Interviewer: The target is a peptidoglycan hydrolase-like protein with a peptidoglycan-binding domain, from Bacillaceae. Its sequence, possibly a single domain, is: MILRHGDRGKNVEQLQEDLLTLGENLPNYGADGHFGDETEAAVRSFQSRHNLHVDGVVGPETFGQIERLLAADEELYRVQVGAFSTRENAETIEEQLKNDGYDTYIVKG

The starting binder is a nanobody: EVQLVESGGGLVQAGGSLRLSCAASGSVFGYGSARWYRQAPGKQRELVASIRFSGKTEYVDSVKGRFTISRDNAENTLYLQMNSLKPEDTAVYYCWDASVIYYDDDYWGQGTQVTVSS

Designer: Every structure and outcome here is a computed prediction, not a laboratory measurement.

Interviewer: What does Y103H do to the strength of the complex?

Designer: It strengthens it in the prediction, and this variant becomes the parent. The binder's Tyr103, in CDR3, rests against target Arg8, while histidine finds no lasting partner. The pose shifts: binder Phe29 now meets target Met1 and Phe63, and binder Arg35 forms a salt bridge with target Glu17. In exchange, binder Tyr31 leaves target Leu3, binder Phe53 leaves Phe63, and binder Ser54 loses a hydrogen bond to target Glu67. The gain probably comes from this repositioning.

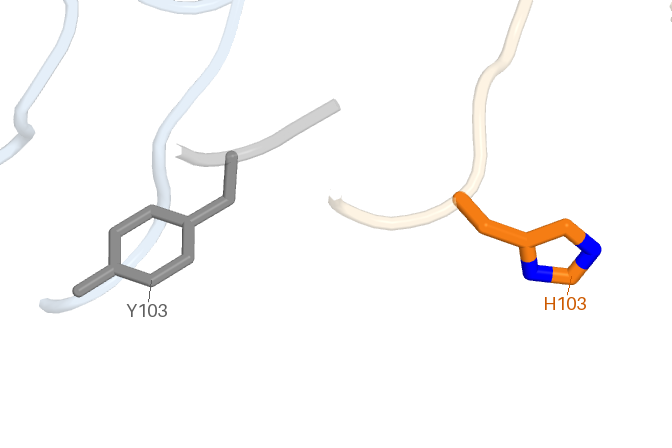
Y103H, with the old binder on the new pose, the old side chain gray and the new orange; target residues, blue elsewhere, are too distant to draw. Throughout, dashed lines are the polar contacts of just the one model drawn; the description keeps to bonds found in a majority of the models.

Interviewer: Does Y107R make this a better binder?

Designer: No, it is predicted to be far worse, with no reliable placement on the target. The binder's Tyr107, in CDR3, hydrogen-bonds to target Lys10 through its backbone. Arginine could keep that bond, so the trouble may be a positive charge near the lysine, or a loop that needs the ring for support.

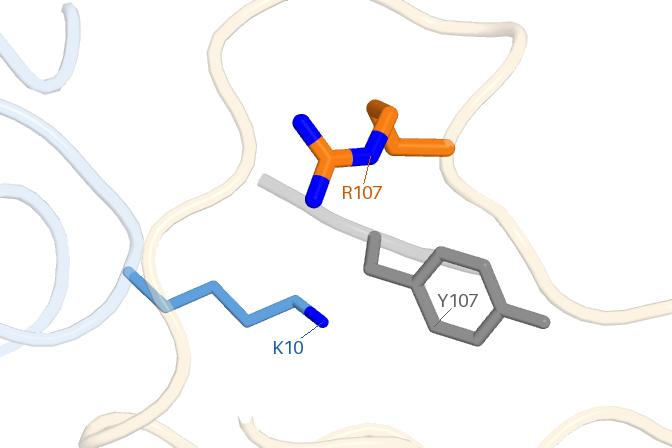
Y107R on the parent's pose, with target Lys10.

Interviewer: Does K56F/I101K/Y107R bind less or more avidly than the parent?

Designer: Far less avidly, as modelled, and no clear pose emerges. The binder's Lys56, in CDR2, forms a salt bridge with target Glu74 and a hydrogen bond to the backbone of target Leu70; phenylalanine can do neither. Binder Ile101, in CDR3, lies against target Met1. Since Y107R is damaging alone, this round says little about the other two substitutions.

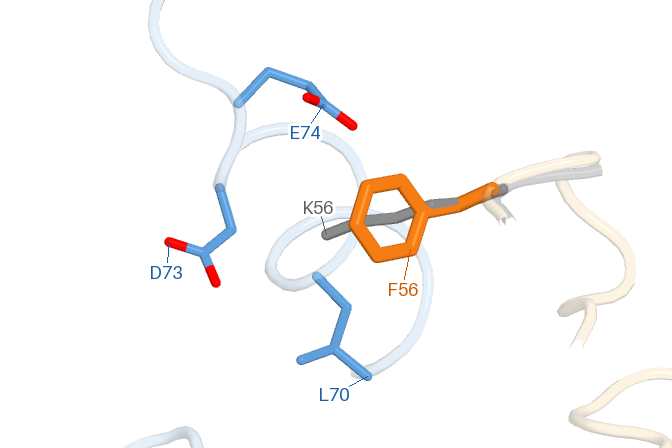
K56F on the parent's pose, with target Leu70, Asp73 and Glu74.

Interviewer: Can I order D106S without worrying about losing binding?

Designer: No, predicted binding drops sharply, and the docking becomes uncertain. The binder's Asp106, in CDR3, sits against target Gly9 and hydrogen-bonds to the backbone of target Lys10. A carboxylate suits the exposed backbone amides at the start of a helix, and the shorter, neutral serine probably cannot replace it.

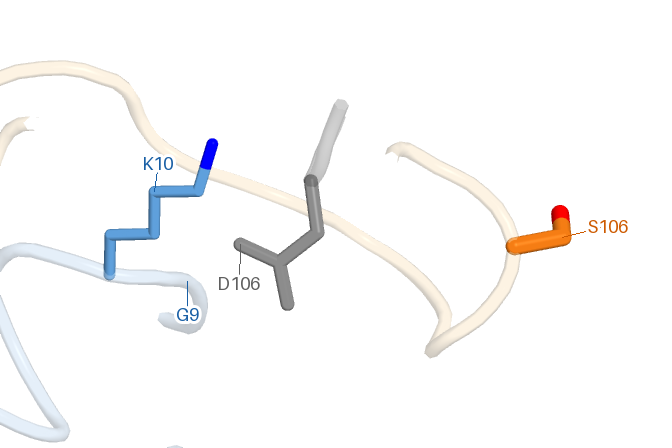
D106S on the parent's pose, with target Gly9 and Lys10.

Interviewer: What happens to binding if we go with I101K alone?

Designer: Computed binding gets much weaker, with no dependable pose. The binder's Ile101 offers target Met1 a branched hydrophobic surface. A flexible, charged lysine may replace that poorly, at least among this parent's surrounding residues.

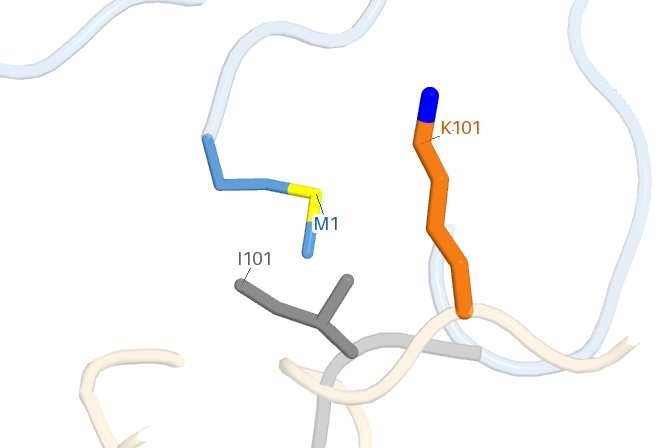
I101K with target Met1.

Interviewer: What does K56F alone do to the strength of the complex?

Designer: It greatly weakens the modelled complex, leaving the binder's position unresolved. The substitution removes the amine that links binder Lys56 to target Glu74 and Leu70. This parent seems to rely on those polar links.

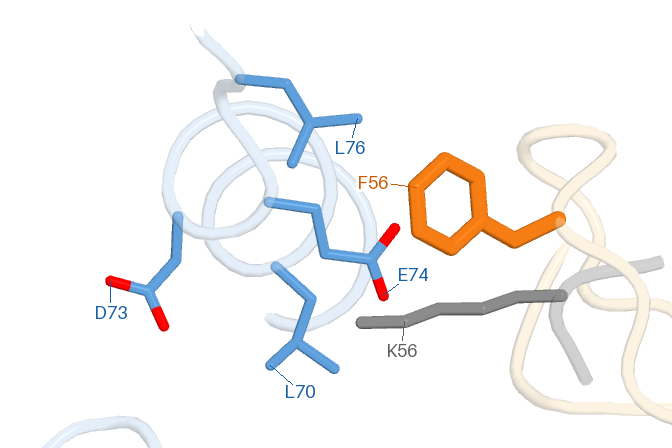
K56F with target Leu70, Asp73, Glu74 and Leu76.

Interviewer: Does F53I/I101K/D104S make a better binder?

Designer: No, a far worse one is predicted, without a trustworthy pose. In the parent, binder Phe53 in CDR2 only grazes target Glu67, and binder Asp104 in CDR3 has no stable partner. I101K, which alters the contact with target Met1, could account for the loss by itself.

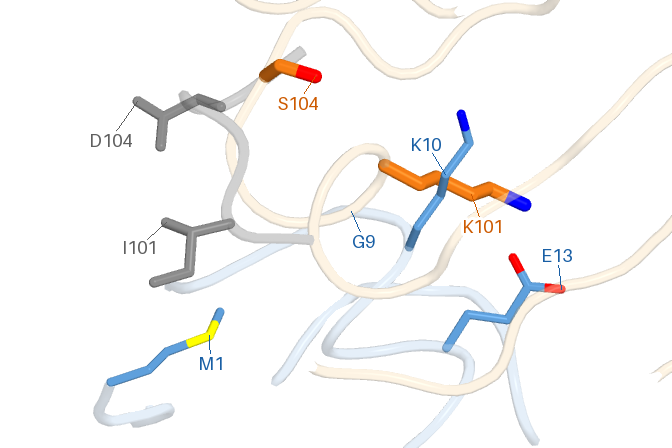
I101K/D104S on the parent's pose, with target Met1, Gly9, Lys10 and Glu13.

Interviewer: Would K56F/S99T/Y107R bind less or more avidly than the parent?

Designer: Far less avidly, by the prediction, with no convincing arrangement. The binder's Ser99, in CDR3, makes no regular contact. The other substitutions, beside target Glu74 and Lys10, each hurt this parent alone, so any effect of threonine is hidden.

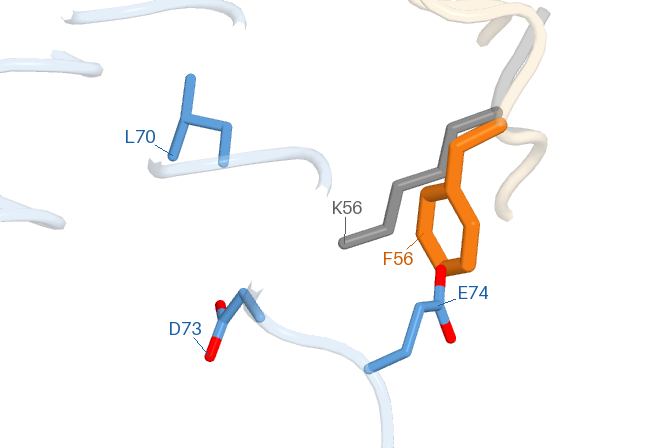
K56F on the parent's pose, beside target Leu70, Asp73 and Glu74.

Interviewer: Can I order G32I without risking binding?

Designer: No, binding is expected to fall steeply, and the pose is in doubt. The binder's Gly32, in CDR1, just brushes target Gln14 and Glu67. Isoleucine may crowd that gap or prevent a backbone shape that glycine allows.

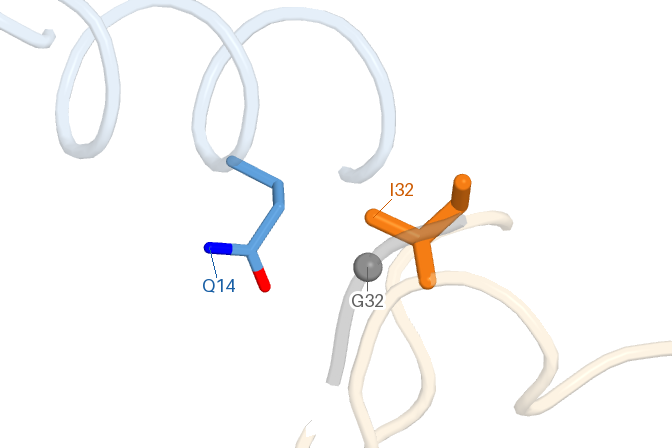
G32I on the parent's pose, with target Gln14.

Interviewer: What happens with Y31I/R35Y/Y102E?

Designer: Predicted binding gets much weaker, with no settled pose. In CDR1, binder Tyr31 nestles against target Gln14, Phe63 and Ile66 and hydrogen-bonds to target Asp18, while binder Arg35 pairs with target Glu17. In CDR3, binder Tyr102 leans on target Lys10. Losing either ring or the salt bridge could be responsible.

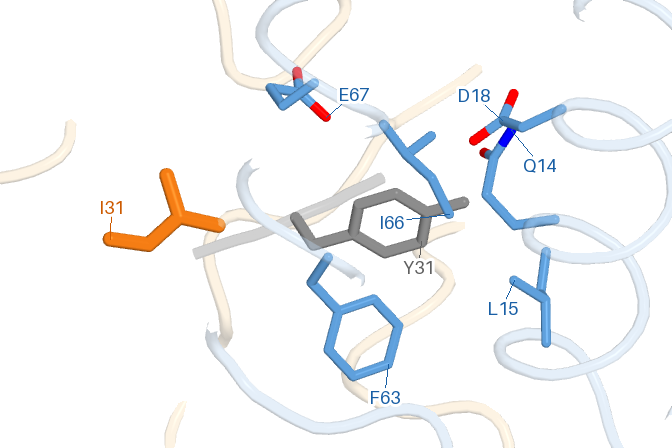
Y31I on the parent's pose, with target Gln14, Leu15, Asp18, Phe63, Ile66 and Glu67.

Interviewer: What does F29E/F53I/I101K do to the strength of the complex?

Designer: It strengthens the predicted complex, and all three substitutions enter the parent. In CDR1, binder Phe29 touches target Met1 and Phe63; glutamate gives up Phe63 but stays against Met1 and hydrogen-bonds to its backbone. Binder Ile53 settles against target Glu67, which phenylalanine only skims. Binder Lys101 trades isoleucine's Met1 contact for a faint touch on target Asn11, and binder Asp105 gains contact with target Arg8 and Gly9.

I101K hurts both alone and with F53I/D104S, so context matters. Perhaps Glu29 balances the added charge while holding Met1, but no variant isolates it.

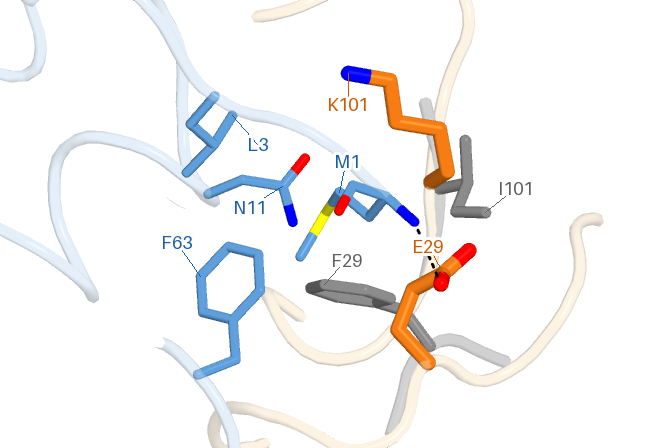
F29E/I101K with target Met1, Leu3, Asn11 and Phe63.

Interviewer: Does K56F/T57K/S99T make this a better binder?

Designer: Yes, it does in the prediction, and it becomes the parent. Going into this round, binder Lys56 hydrogen-bonds to the backbone of target Leu70 but no longer shows its salt bridge to target Glu74. Phenylalanine lies against Glu74 instead. With less to lose, K56F may now be tolerable, or T57K may restore a useful positive charge to CDR2. Binder positions 57 and 99 make no steady contact before or after, and binder Asp105 loosens from target Gly9, so the contacts do not fully explain the gain.

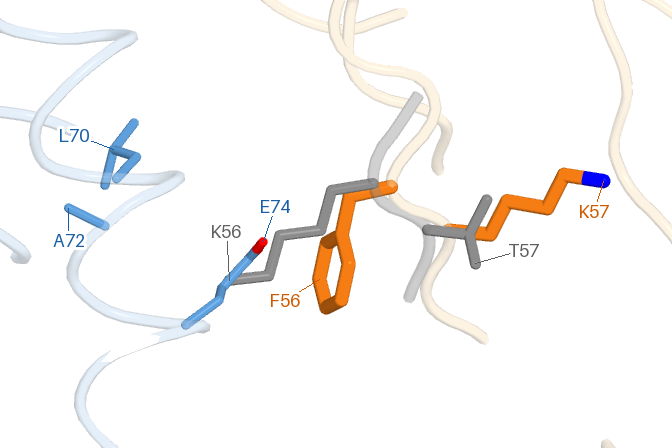
K56F/T57K with target Leu70, Ala72 and Glu74.

Interviewer: Does Y31N/S33L/K101L bind less or more avidly than the parent?

Designer: Far less avidly, as computed, and in a different pose. The parent's Tyr31 fits among target Gln14, Leu15, Asp18, Phe63, Ile66 and Glu67, whereas asparagine ends up at target Met1. Binder Ser33, in CDR1, bonds to Gln14 through both backbone and hydroxyl; leucine instead makes a backbone bond to target Asn11. Binder Lys101 rests on Met1 in this parent, but leucine finds no stable partner. Losing the CDR1 anchor is a plausible cause.

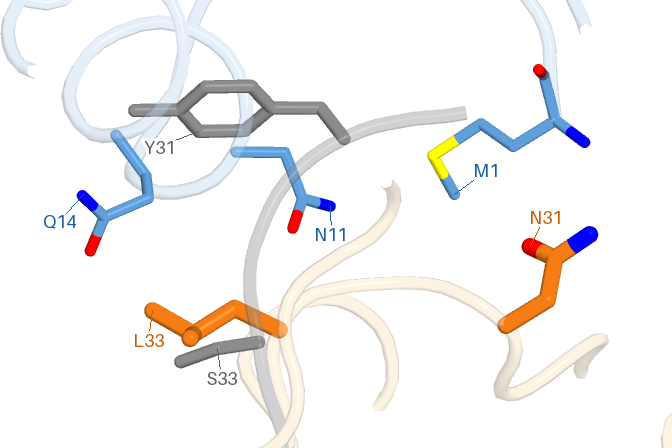
Y31N/S33L, with the old binder on the new pose, beside target Met1, Asn11 and Gln14.

Interviewer: Can I order Y31F/R52K/W96I without worrying about binding?

Designer: No, expected binding drops heavily, and no pose is convincing. Phenylalanine lacks the hydroxyl that binder Tyr31 offers target Asp18. Binder Arg52, in CDR2, forms salt bridges with target Asp18 and Glu67 and touches Leu70; lysine may not span both acids. Binder Trp96, in CDR3, covers target Lys10 and Glu13 with more surface than isoleucine has. These effects cannot be separated.

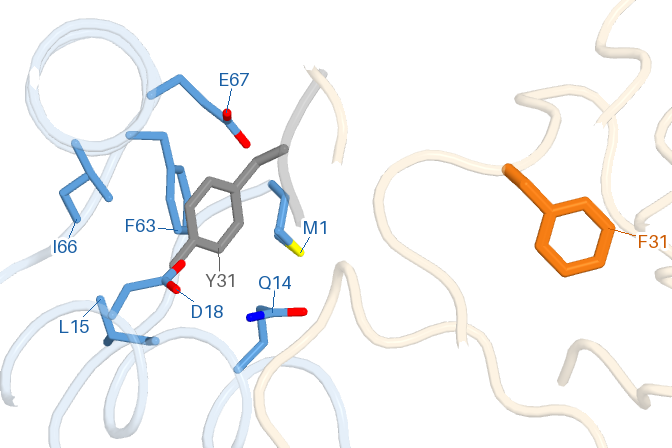
Y31F on the parent's pose, with target residues including Gln14, Asp18, Phe63 and Ile66.

Interviewer: What happens if we go with G32Y/S33D/D104E?

Designer: Modelled binding gets far weaker, and the placement is unreliable. Binder Gly32 now makes a backbone hydrogen bond to target Glu67, where tyrosine may not fit. S33D replaces the hydroxyl bonded to target Gln14 with an acid near target Glu17. D104E keeps the charge that now pairs with target Arg8, but lengthens its reach. Any of these may contribute.

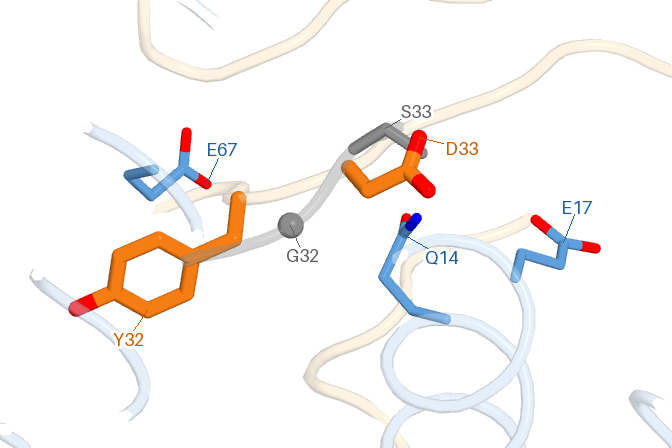
G32Y/S33D on the parent's pose, with target Gln14, Glu17 and Glu67.

Interviewer: What does E29S/F56R/K101N do to the strength of the complex?

Designer: It weakens it severely in the prediction, leaving no clear pose. Binder Glu29 and Lys101 both lie against target Met1, and shorter side chains may not reach. Binder Phe56 rests on target Glu74; arginine could in principle pair with that acid, but it does not save this combination.

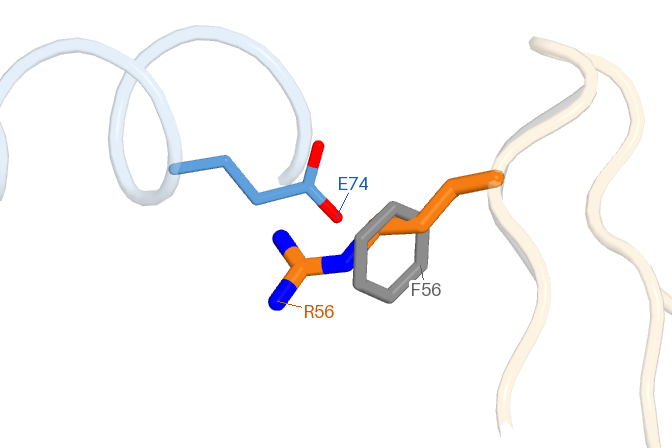
F56R on the parent's pose, with target Glu74.

Interviewer: Does Y31N/S33L/K101P make a better binder?

Designer: No, a much worse one as modelled, with no dependable docking. The binder again loses the Tyr31 ring and the Ser33 hydroxyl around target Gln14. Proline also removes the lysine beside target Met1 and constrains CDR3. The large loss with either leucine or proline there suggests, without proving, that the shared CDR1 substitutions are responsible.

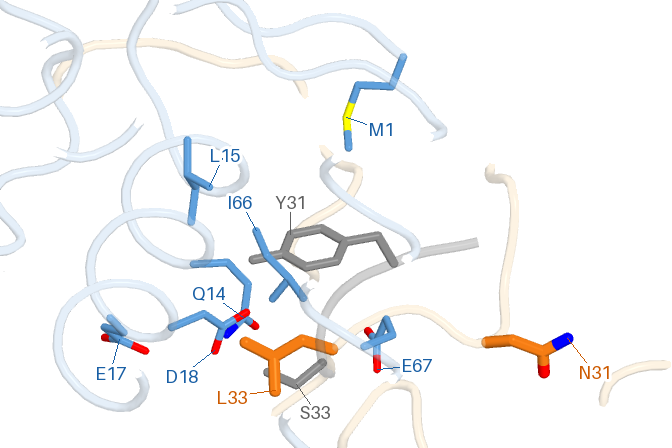
Y31N/S33L on the parent's pose, with target residues including Gln14, Leu15, Asp18 and Ile66.

Interviewer: Would E29Y/G32Y/D105G bind less or more avidly than the parent?

Designer: Far less avidly, the prediction says, and its position is uncertain. E29Y replaces the carboxylate bonded to target Met1's backbone, and G32Y adds bulk beside target Glu67. Binder Asp105 only brushes target Arg8 and Gly9, though glycine could loosen CDR3. The result fits a need for glycine at binder position 32 without isolating it.

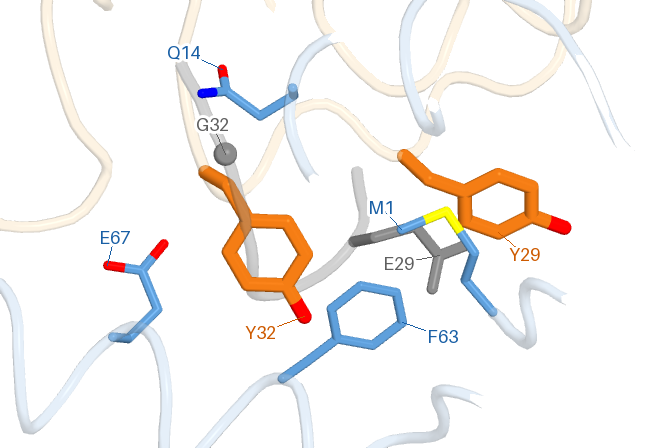
E29Y/G32Y on the parent's pose, with target Met1, Gln14, Phe63 and Glu67.

Interviewer: Can I order S33G/F56E/D105E without losing binding?

Designer: No, computed binding falls a long way, with no reliable pose. S33G removes the hydroxyl that bonds to target Gln14, and F56E puts a negative charge beside target Glu74, which may repel it. D105E lengthens a side chain in only light contact with target Arg8 and Gly9. Their individual shares are unknown.

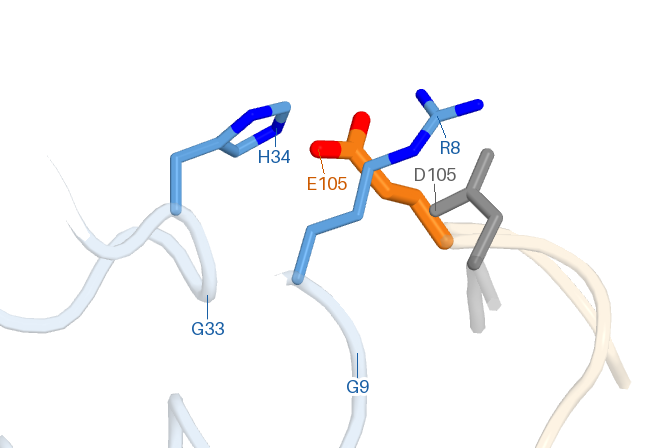
D105E on the parent's pose, with target Arg8, Gly9, Gly33 and His34.

Interviewer: Which design comes out best?

Designer: The one carrying F29E/F53I/K56F/T57K/S99T/I101K/Y103H. It is predicted to bind far better than the starting nanobody, with moderate confidence in its interface: EVQLVESGGGLVQAGGSLRLSCAASGSVEGYGSARWYRQAPGKQRELVASIRISGFKEYVDSVKGRFTISRDNAENTLYLQMNSLKPEDTAVYYCWDATVKYHDDDYWGQGTQVTVSS

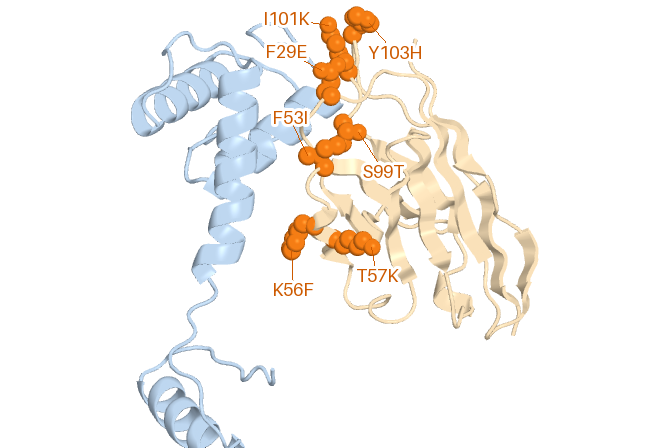
The whole final complex, with the target pale blue, the binder pale orange and side chains that differ from the start as orange spheres.

Interviewer: What does this target want from a binder?

Designer: The predictions favor a CDR1 anchored between the target's helices: tyrosine at binder position 31, with its hydroxyl on target Asp18, glycine at 32, and serine at 33 bonding to target Gln14. They favor matching charges around it, with binder Arg35 facing target Glu17, binder Arg52 spanning target Asp18 and Glu67, and binder Asp104 facing target Arg8.

In CDR3, binder Trp96, Ala98 and Tyr102 gather around target Lys10, binder Asp106 bonds to that lysine's backbone, and the loop's own backbone holds target Asn11. At the edges, the favored combination puts binder Glu29 and Lys101 on target Met1, and the hydrophobic binder residues Ile53 and Phe56 against target Glu67 and Glu74.

The predictions argue against isoleucine at binder position 32, serine at 106 and arginine at 107, each harmful alone. Combined substitutions also caution against replacing Tyr31 or Ser33, or bringing acids up to the target's acidic helices. Lys101 and Phe56 are favored only in suitable company, so they are best carried over with their accompanying substitutions.